The binder, an antibody Fv, covers a surface of the HTH hxlR-type domain-containing protein from Hyphomicrobiales that runs from helices rich in charged and polar side chains to two strands and the largely nonpolar loop between them. Every structure and outcome here is computed, and none rests on a binding measurement.

Target sequence: MENQTMADGEINMHEEMRRAFALLSGKWKLEIMWLLHQRIHRFGELRKAIPGITQHMLTAQLRELEADGLVSRTIFAEVPPRVEYEITQKARGLGPTMEALTAWWNEYGKSVPVKPSTRGRKARDG

Starting Fv: VH: EVQLVQSGAEVKKPGASVKVSCKASGYTLTRNDMHWVRQAPGQGLEWIGGIIPYSGKPIYRRKFQGRVTMTADTSTSTVYMELSSLRSEDTAVYYCAREEIRTFDYWGQGTLVTVSS VL: DVQVTQSPSSLSASVGDRVTITCRSSQSLDSDDYPGDFSWYLHKPGKAPQLLIYEASKLASGVPDRFSGSGSGTDFTLTISSLQPEDFATYYCMQMFVMQATFGQGTKVEIK

A model of the two together, with the target as the first chain:
Amino acid sequence: MENQTMADGEINMHEEMRRAFALLSGKWKLEIMWLLHQRIHRFGELRKAIPGITQHMLTAQLRELEADGLVSRTIFAEVPPRVEYEITQKARGLGPTMEALTAWWNEYGKSVPVKPSTRGRKARDG
Amino acid sequence: EVQLVQSGAEVKKPGASVKVSCKASGYTLTRNDMHWVRQAPGQGLEWIGGIIPYSGKPIYRRKFQGRVTMTADTSTSTVYMELSSLRSEDTAVYYCAREEIRTFDYWGQGTLVTVSS
Amino acid sequence: DVQVTQSPSSLSASVGDRVTITCRSSQSLDSDDYPGDFSWYLHKPGKAPQLLIYEASKLASGVPDRFSGSGSGTDFTLTISSLQPEDFATYYCMQMFVMQATFGQGTKVEIK
Repeated sequence: MENQTMADGEINMHEEMRRAFALLSGKWKLEIMWLLHQRIHRFGELRKAIPGITQHMLTAQLRELEADGLVSRTIFAEVPPRVEYEITQKARGLGPTMEALTAWWNEYGKSVPVKPSTRGRKARDG
Repeated sequence: EVQLVQSGAEVKKPGASVKVSCKASGYTLTRNDMHWVRQAPGQGLEWIGGIIPYSGKPIYRRKFQGRVTMTADTSTSTVYMELSSLRSEDTAVYYCAREEIRTFDYWGQGTLVTVSS
Repeated sequence: DVQVTQSPSSLSASVGDRVTITCRSSQSLDSDDYPGDFSWYLHKPGKAPQLLIYEASKLASGVPDRFSGSGSGTDFTLTISSLQPEDFATYYCMQMFVMQATFGQGTKVEIK
């Protein structure tokens, strides 16, 4: 493939692929995006739908997704105020990609060793 | 390191408008919501409103609804607060404050706005 | 609007004293649907406010451990276990709920 070269400022395809994967690399980002792909959710609905997620972690993941343009936040200044989250058109464009990845995983995923979980700890953002 | 640098002091007459800027550095502006807080002489801190820099959508305290406009310019990493129909009670130091998960971890240096005839 | 009542409005204390400041919110933030947060700030004349406590009880980076916070629901407390000369300042609690913030009225801690 041509993209092994770094010649003269051309886009490095390996670097671009790393950036793309990093976009989704939060512990809960895929779960959040899958839920929002189904429908608009309020914060509490997301928290209840994702076992083990904390308020802090959910907020942090949603803010990263929003900053990356994958999720949008709408705040309704009613009494009491509420917030709704929705997947963006940019994020909907990942649908075919995620279907292909899921199909590949269903075919070959049994052979991949299960690693000890580190995703349940309250670590720093990221 | 994160820094929030605000525009300089302003003196205004009643009925005028003021626009205060807050330039962010040391992080990407769209990563955090930005808020404005003021303190009038002899008074406590008062929240005015906040803005989601990615979408440009603000939320204002009801007291200020209709008189305040908040905007963000991500290309210059700058947020703005404009307060119109100024009154003497709007005399205050105005702060921008970055929200880190429902707290204000970094603040601007403050901008004194004086409203006098 | 949410109201946060802070007390006392001022107090006089000596270096070494234990100081306790309380805040009460008109609205609990223990909703599963949208959690809120409670934080404490120190403010000295001519300086920007400084975060002391977040999530009701967690110390912000660089804050001495003589500061502690406690509380839940509607009632929150800041304690300074042994007051130091640099602690004479005005203290504010703040409640954040759905991108909306409410400060208490402030407590001025003065030298006795």

Numbering is sequential along each chain rather than by an antibody scheme. Binder residues carry VH or VL, and unlabelled residues are the target's. Each variant is compared with the parent sequence, the best design so far.

Q: What does VH I59V with VL Y34R do?

A: The pair is expected to enhance affinity and becomes the parent sequence. In CDR-L1, VL Tyr34 lies against Phe43 and Val83, whereas the arginine rests on Pro80 and Pro81, plausibly through its long aliphatic stem. VH Val59 keeps the isoleucine's contact with Ile75, and VL Val98 gains Val83. Neither swap can be credited alone.

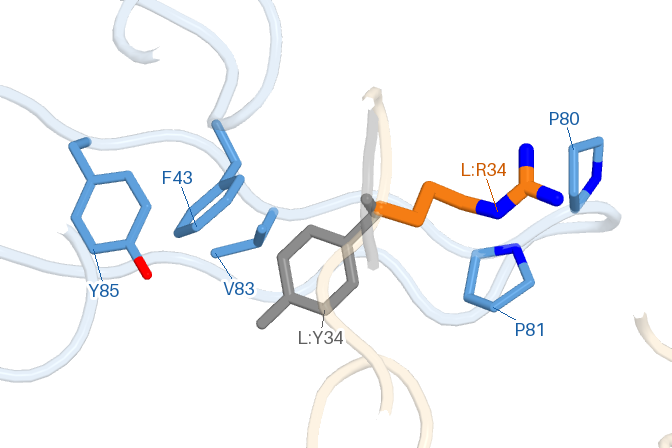
VL Y34R near Phe43, Pro80, Pro81 and Val83, with the old side chain gray, the new one orange and target residues blue. Throughout, dashed lines are the polar contacts of just the one model drawn; only those that persist from model to model count as bonds in the text.

Q: How does VH R31L/K57P fare?

A: It comes out far behind in the prediction. VH Arg31 only grazes Glu64 and Ala67, and VH Lys57 brushes Arg73 and Thr74. The variant cannot be placed reliably on the target, and such light contacts do not explain why, though proline may distort CDR-H2.

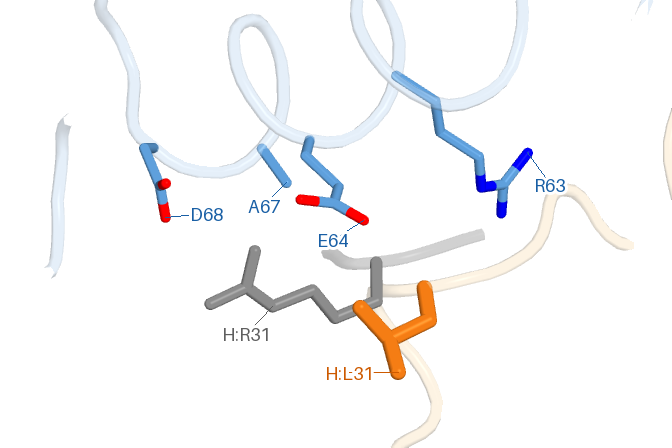
VH R31L beside Arg63, Glu64, Ala67 and Asp68.

Q: What about VH R31H with VL P35W?

A: This variant is computed to be strongly unfavorable. VL Pro35 nestles against Phe43, Gln55 and Val83; tryptophan keeps the first two and hydrogen-bonds to Gln55, but loses Val83. VH His31 makes a backbone hydrogen bond with Arg63, while VH Asp33 loses its salt bridge to that residue. The new bonds apparently fail to compensate.

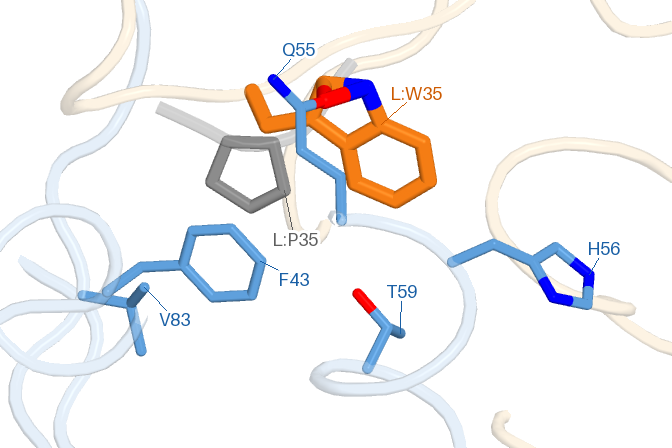
VL P35W with Phe43, Gln55 and Val83.

Q: What follows from VH R102G with VL Q100P?

A: The variant is predicted to bind much worse, and no dependable complex emerges. Glycine removes a CDR-H3 side chain that lies along Gln55 and Thr59 and hydrogen-bonds to the latter. VL Gln100 only skims Ala77 and Pro81, but proline could reshape CDR-L3.

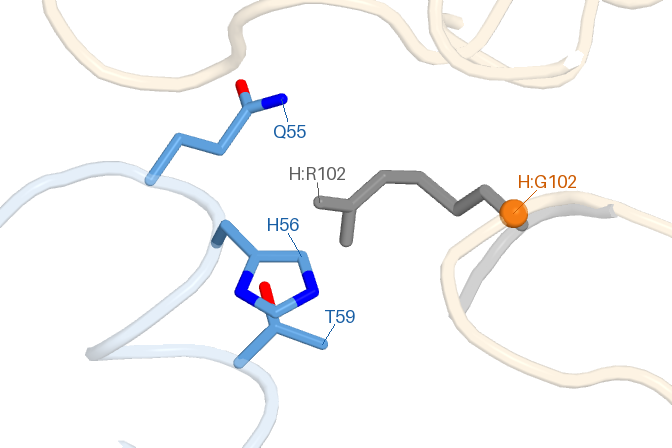
VH R102G, overlaid on the parent's pose, near Gln55, His56 and Thr59.

Q: What does VL Q100F do alone?

A: It is superior by the score and is carried forward. Where glutamine hardly reaches the target, phenylalanine settles against Ile75, Ala77 and Pro81. Covering this nonpolar patch with an aromatic ring probably explains the gain.

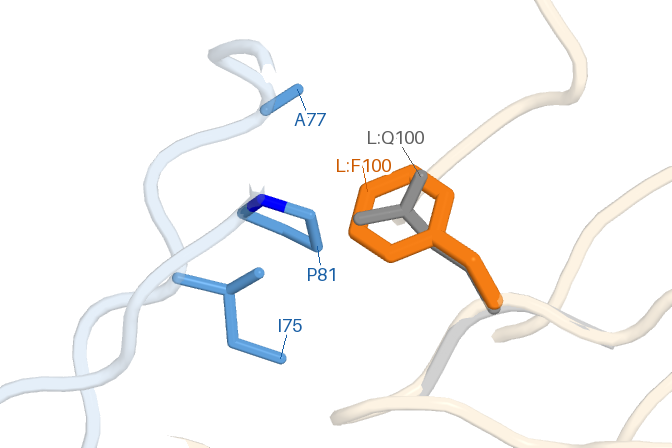
VL Q100F with Ile75, Ala77 and Pro81.

Q: How does VH D33W compare?

A: The swap is expected to reduce affinity. VH Asp33 in CDR-H1 forms salt bridges with Arg63 and Arg73, although it sits near the like-charged Glu66. Tryptophan merely brushes Arg63, and CDR-H2 loses contacts with Gly69, Arg73 and Ile75. New packing on Glu66 and Pro80 elsewhere seems a poor exchange.

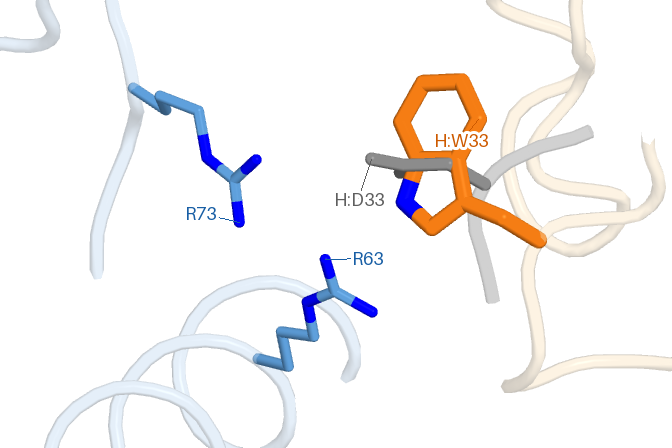
VH D33W beside Arg63 and Arg73.

Q: What happens with VL G36S/D37Y?

A: It is markedly inferior by the score. VL Ser36 retains the backbone hydrogen bond to Gln55. VL Tyr37, replacing an aspartate that barely meets Gln55, bonds to His56, while VL Glu55 loses its own bond to that histidine. The tyrosine may displace a better partner.

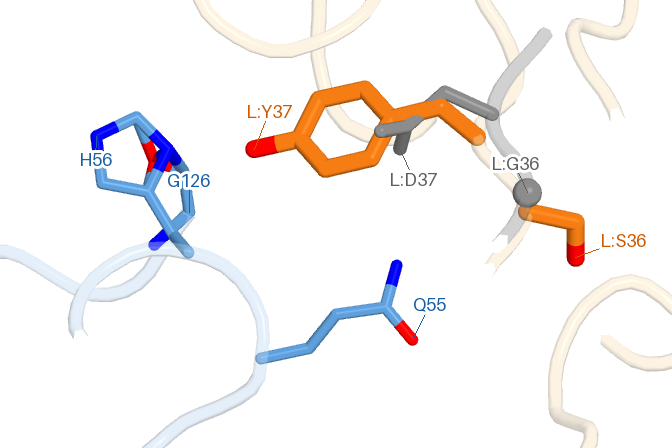
VL G36S/D37Y near Gln55 and His56.

Q: And VH D33W combined with VL Q27W?

A: Predicted binding is far worse, with no trustworthy binding mode. The aspartate that pairs with Arg63 and Arg73 is again removed, and a bulky ring replaces VL Gln27, which only grazes Pro80. That extra bulk may compound the loss of charge.

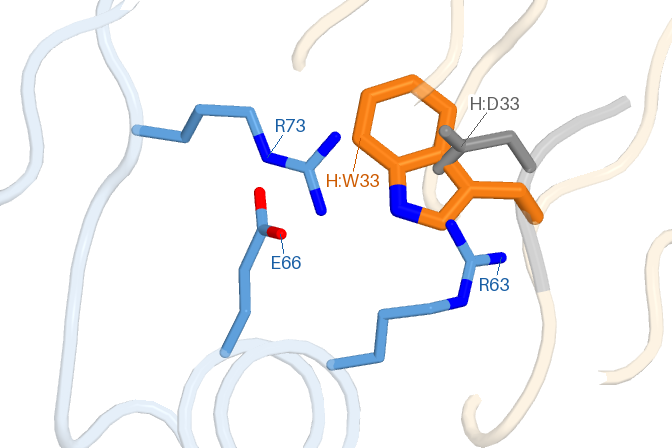
VH D33W with Arg63, Glu66 and Arg73.

Q: What is the effect of VH E99D with VL F100Y?

A: The prediction is about level, so the parent sequence stays. Shortening VH Glu99 in CDR-H3 gives up its salt bridge with Arg63, and VL Tyr100 keeps Ala77 and Pro81 but not Ile75. New CDR-L1 contacts with Arg42 and Gln55 may offset these losses, or the losses may matter little.

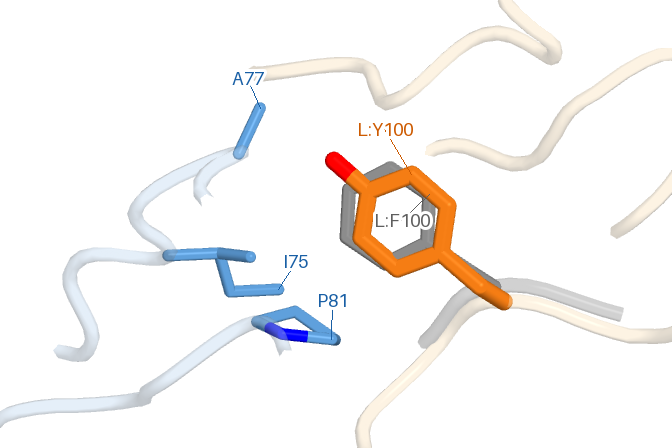
VL F100Y beside Ile75, Ala77 and Pro81.

Q: How does VH T30V with VL G36Q perform?

A: It comes out ahead in the prediction and takes over as the parent sequence. VH Val30 rests on Ala67, a nonpolar match that threonine only approaches. VL Gln36 preserves the backbone bond to Gln55, and VL Phe97 gains Pro80. Meanwhile VH Glu99 loses its Arg63 salt bridge, and VL Arg34 stops packing on Pro81, though it hydrogen-bonds to that backbone. Each swap's share is unresolved.

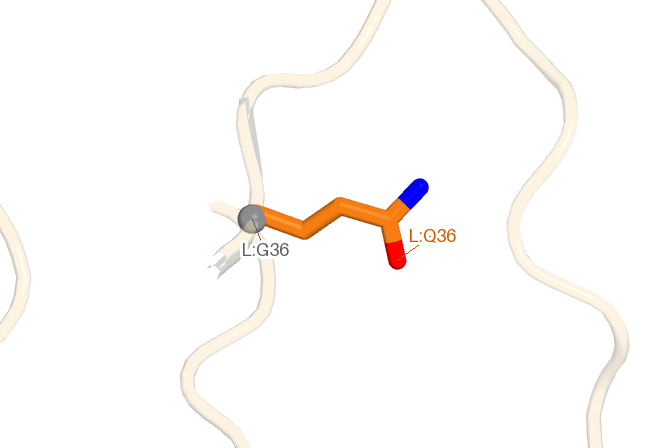
VL G36Q, with no target residue close enough to draw.

Q: What does VH D33Y do?

A: It is expected to reduce affinity sharply. Tyrosine contacts Arg63, Glu66 and Arg73 and hydrogen-bonds to the last two, but the aspartate's salt bridge with Arg73 disappears, as does the packing of VH Ile52 there. Together with the tryptophan result, this suggests that a small acid matters more here than added contact.

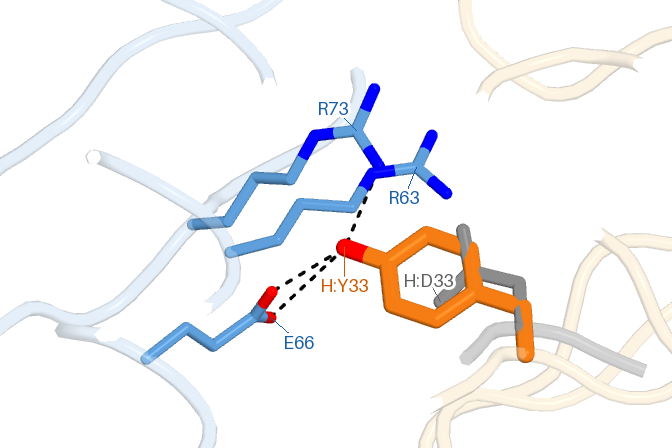
VH D33Y among Arg63, Glu66 and Arg73.

Q: What comes of VL D37E/V98L?

A: The pair is computed to be highly unfavorable. VL Glu37 turns a faint contact with Gln55 into a hydrogen bond. VL Leu98 keeps Pro81, Arg82 and Val83 but loses Ile75, while the VL Arg34 bond to Pro81 and the VL Phe97 contact with Pro80 also go. Leucine may fit this spot poorly, though it is not tested alone.

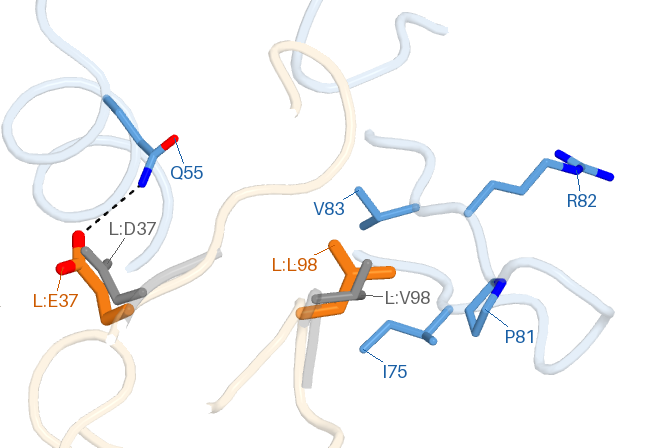
VL D37E/V98L with Gln55, Ile75, Pro81, Arg82 and Val83.

Q: How does VL D33G fare?

A: It falls far behind in the prediction. VL Asp33 forms a salt bridge with Arg42, whereas glycine holds no lasting contact, and VL Pro35 slips off Gln55. Lost charge pairing and a looser CDR-L1 are both plausible causes.

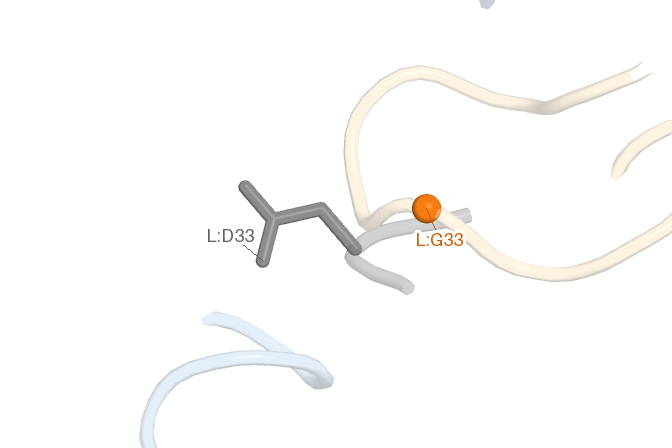
VL D33G, with the parent overlaid on the variant's pose and no target residue near enough to draw.

Q: What about VH I52E/Y54D?

A: This variant is far inferior by the score and finds no convincing placement. In CDR-H2, VH Ile52 leans on Arg73 and VH Tyr54 covers Ala67 and Gly69. Two acids probably sacrifice that packing and may be repelled by nearby Glu66 and Asp68.

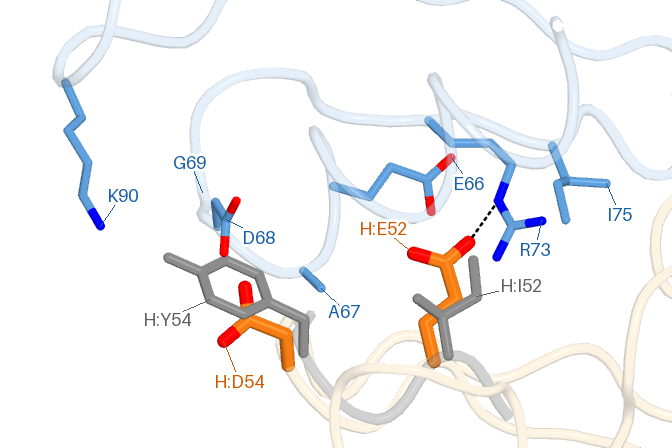
VH I52E/Y54D near Glu66, Ala67, Asp68, Gly69 and Arg73.

Q: What happens with VH D33N/I52V?

A: It is predicted to bind much worse, and its position on the target is uncertain. Both original residues engage Arg73. Asparagine lacks the charge for the salt bridge and valine shortens the packing side chain, so these modest swaps may undermine the same anchor.

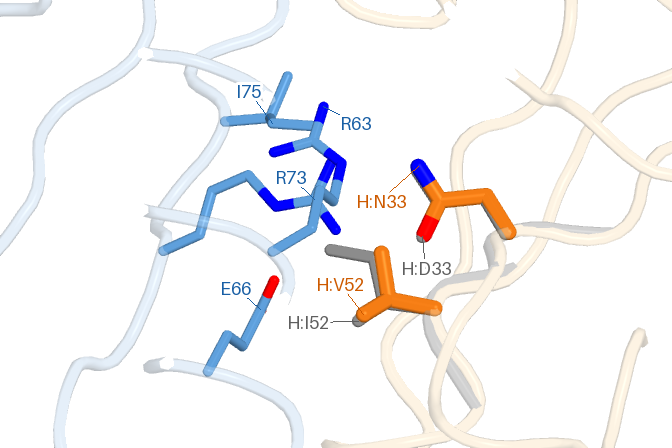
VH D33N/I52V, overlaid on the parent's pose, with Arg63, Glu66, Arg73 and Ile75.

Q: How does VH V59G with VL D37N compare?

A: It is computed to be very unfavorable. Glycine abandons the Ile75 contact that valine and isoleucine both provide, and VL Asn37 loses the aspartate's slight touch on Gln55. A new hydrogen bond from VH Lys57 to Thr74 and a restored salt bridge from VH Glu99 to Arg63 apparently cannot make up the difference.

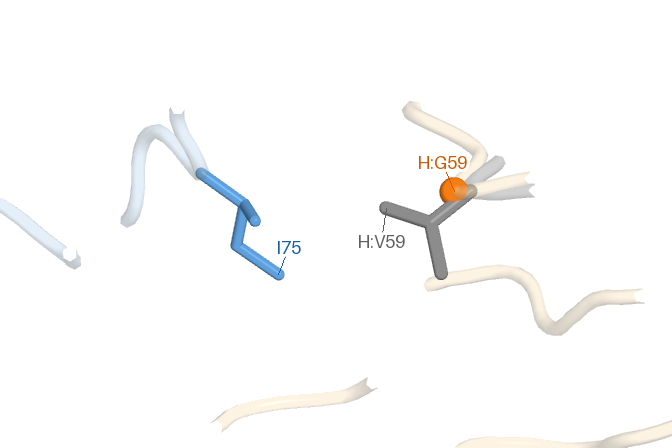
VH V59G beside Ile75.

The best design overall carries VH T30V/I59V and VL Y34R/G36Q/Q100F. It is predicted to bind far better than the starting Fv, with a confidently modelled interface.

Final sequence: VH: EVQLVQSGAEVKKPGASVKVSCKASGYTLVRNDMHWVRQAPGQGLEWIGGIIPYSGKPVYRRKFQGRVTMTADTSTSTVYMELSSLRSEDTAVYYCAREEIRTFDYWGQGTLVTVSS VL: DVQVTQSPSSLSASVGDRVTITCRSSQSLDSDDRPQDFSWYLHKPGKAPQLLIYEASKLASGVPDRFSGSGSGTDFTLTISSLQPEDFATYYCMQMFVMFATFGQGTKVEIK

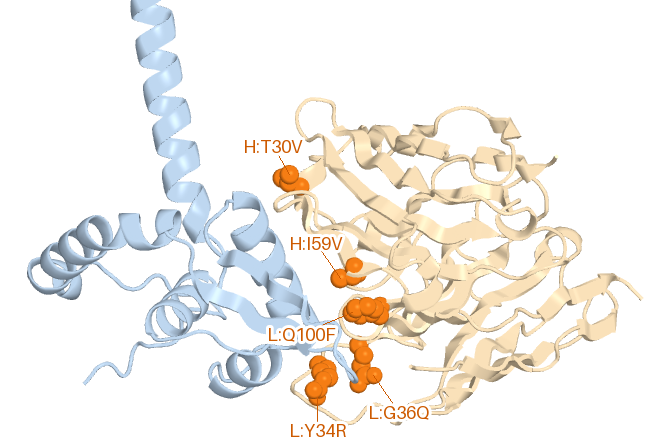
The final complex, with the target pale blue, the binder pale orange and side chains that differ from the start as orange spheres.

The predictions favor small acids opposite two target arginines: VH Asp33 at Arg73 and VL Asp33 at Arg42. The salt bridge from VH Glu99 to Arg63 appears dispensable. They also favor nonpolar cover over Ile75, Ala77, Pro80 and Pro81, supplied by VH Val59 and VL Phe97, Val98, Met99 and Phe100, the last being the only gain traced to a single swap. VH Val30, VL Arg34 and VL Gln36 are supported only as members of pairs.

Around these, the favored design retains packing from VH Ile52 and VH Tyr54, a compact VL Pro35 on Phe43, VH Ile101 and VH Arg102 against Thr59, and a hydrogen bond from VL Glu55 to His56. The predictions argue against aromatic rings at VH position 33, glycine in place of contacting side chains, acids at both VH positions 52 and 54, and new hydrogen bonds gained at the expense of the anchoring contacts.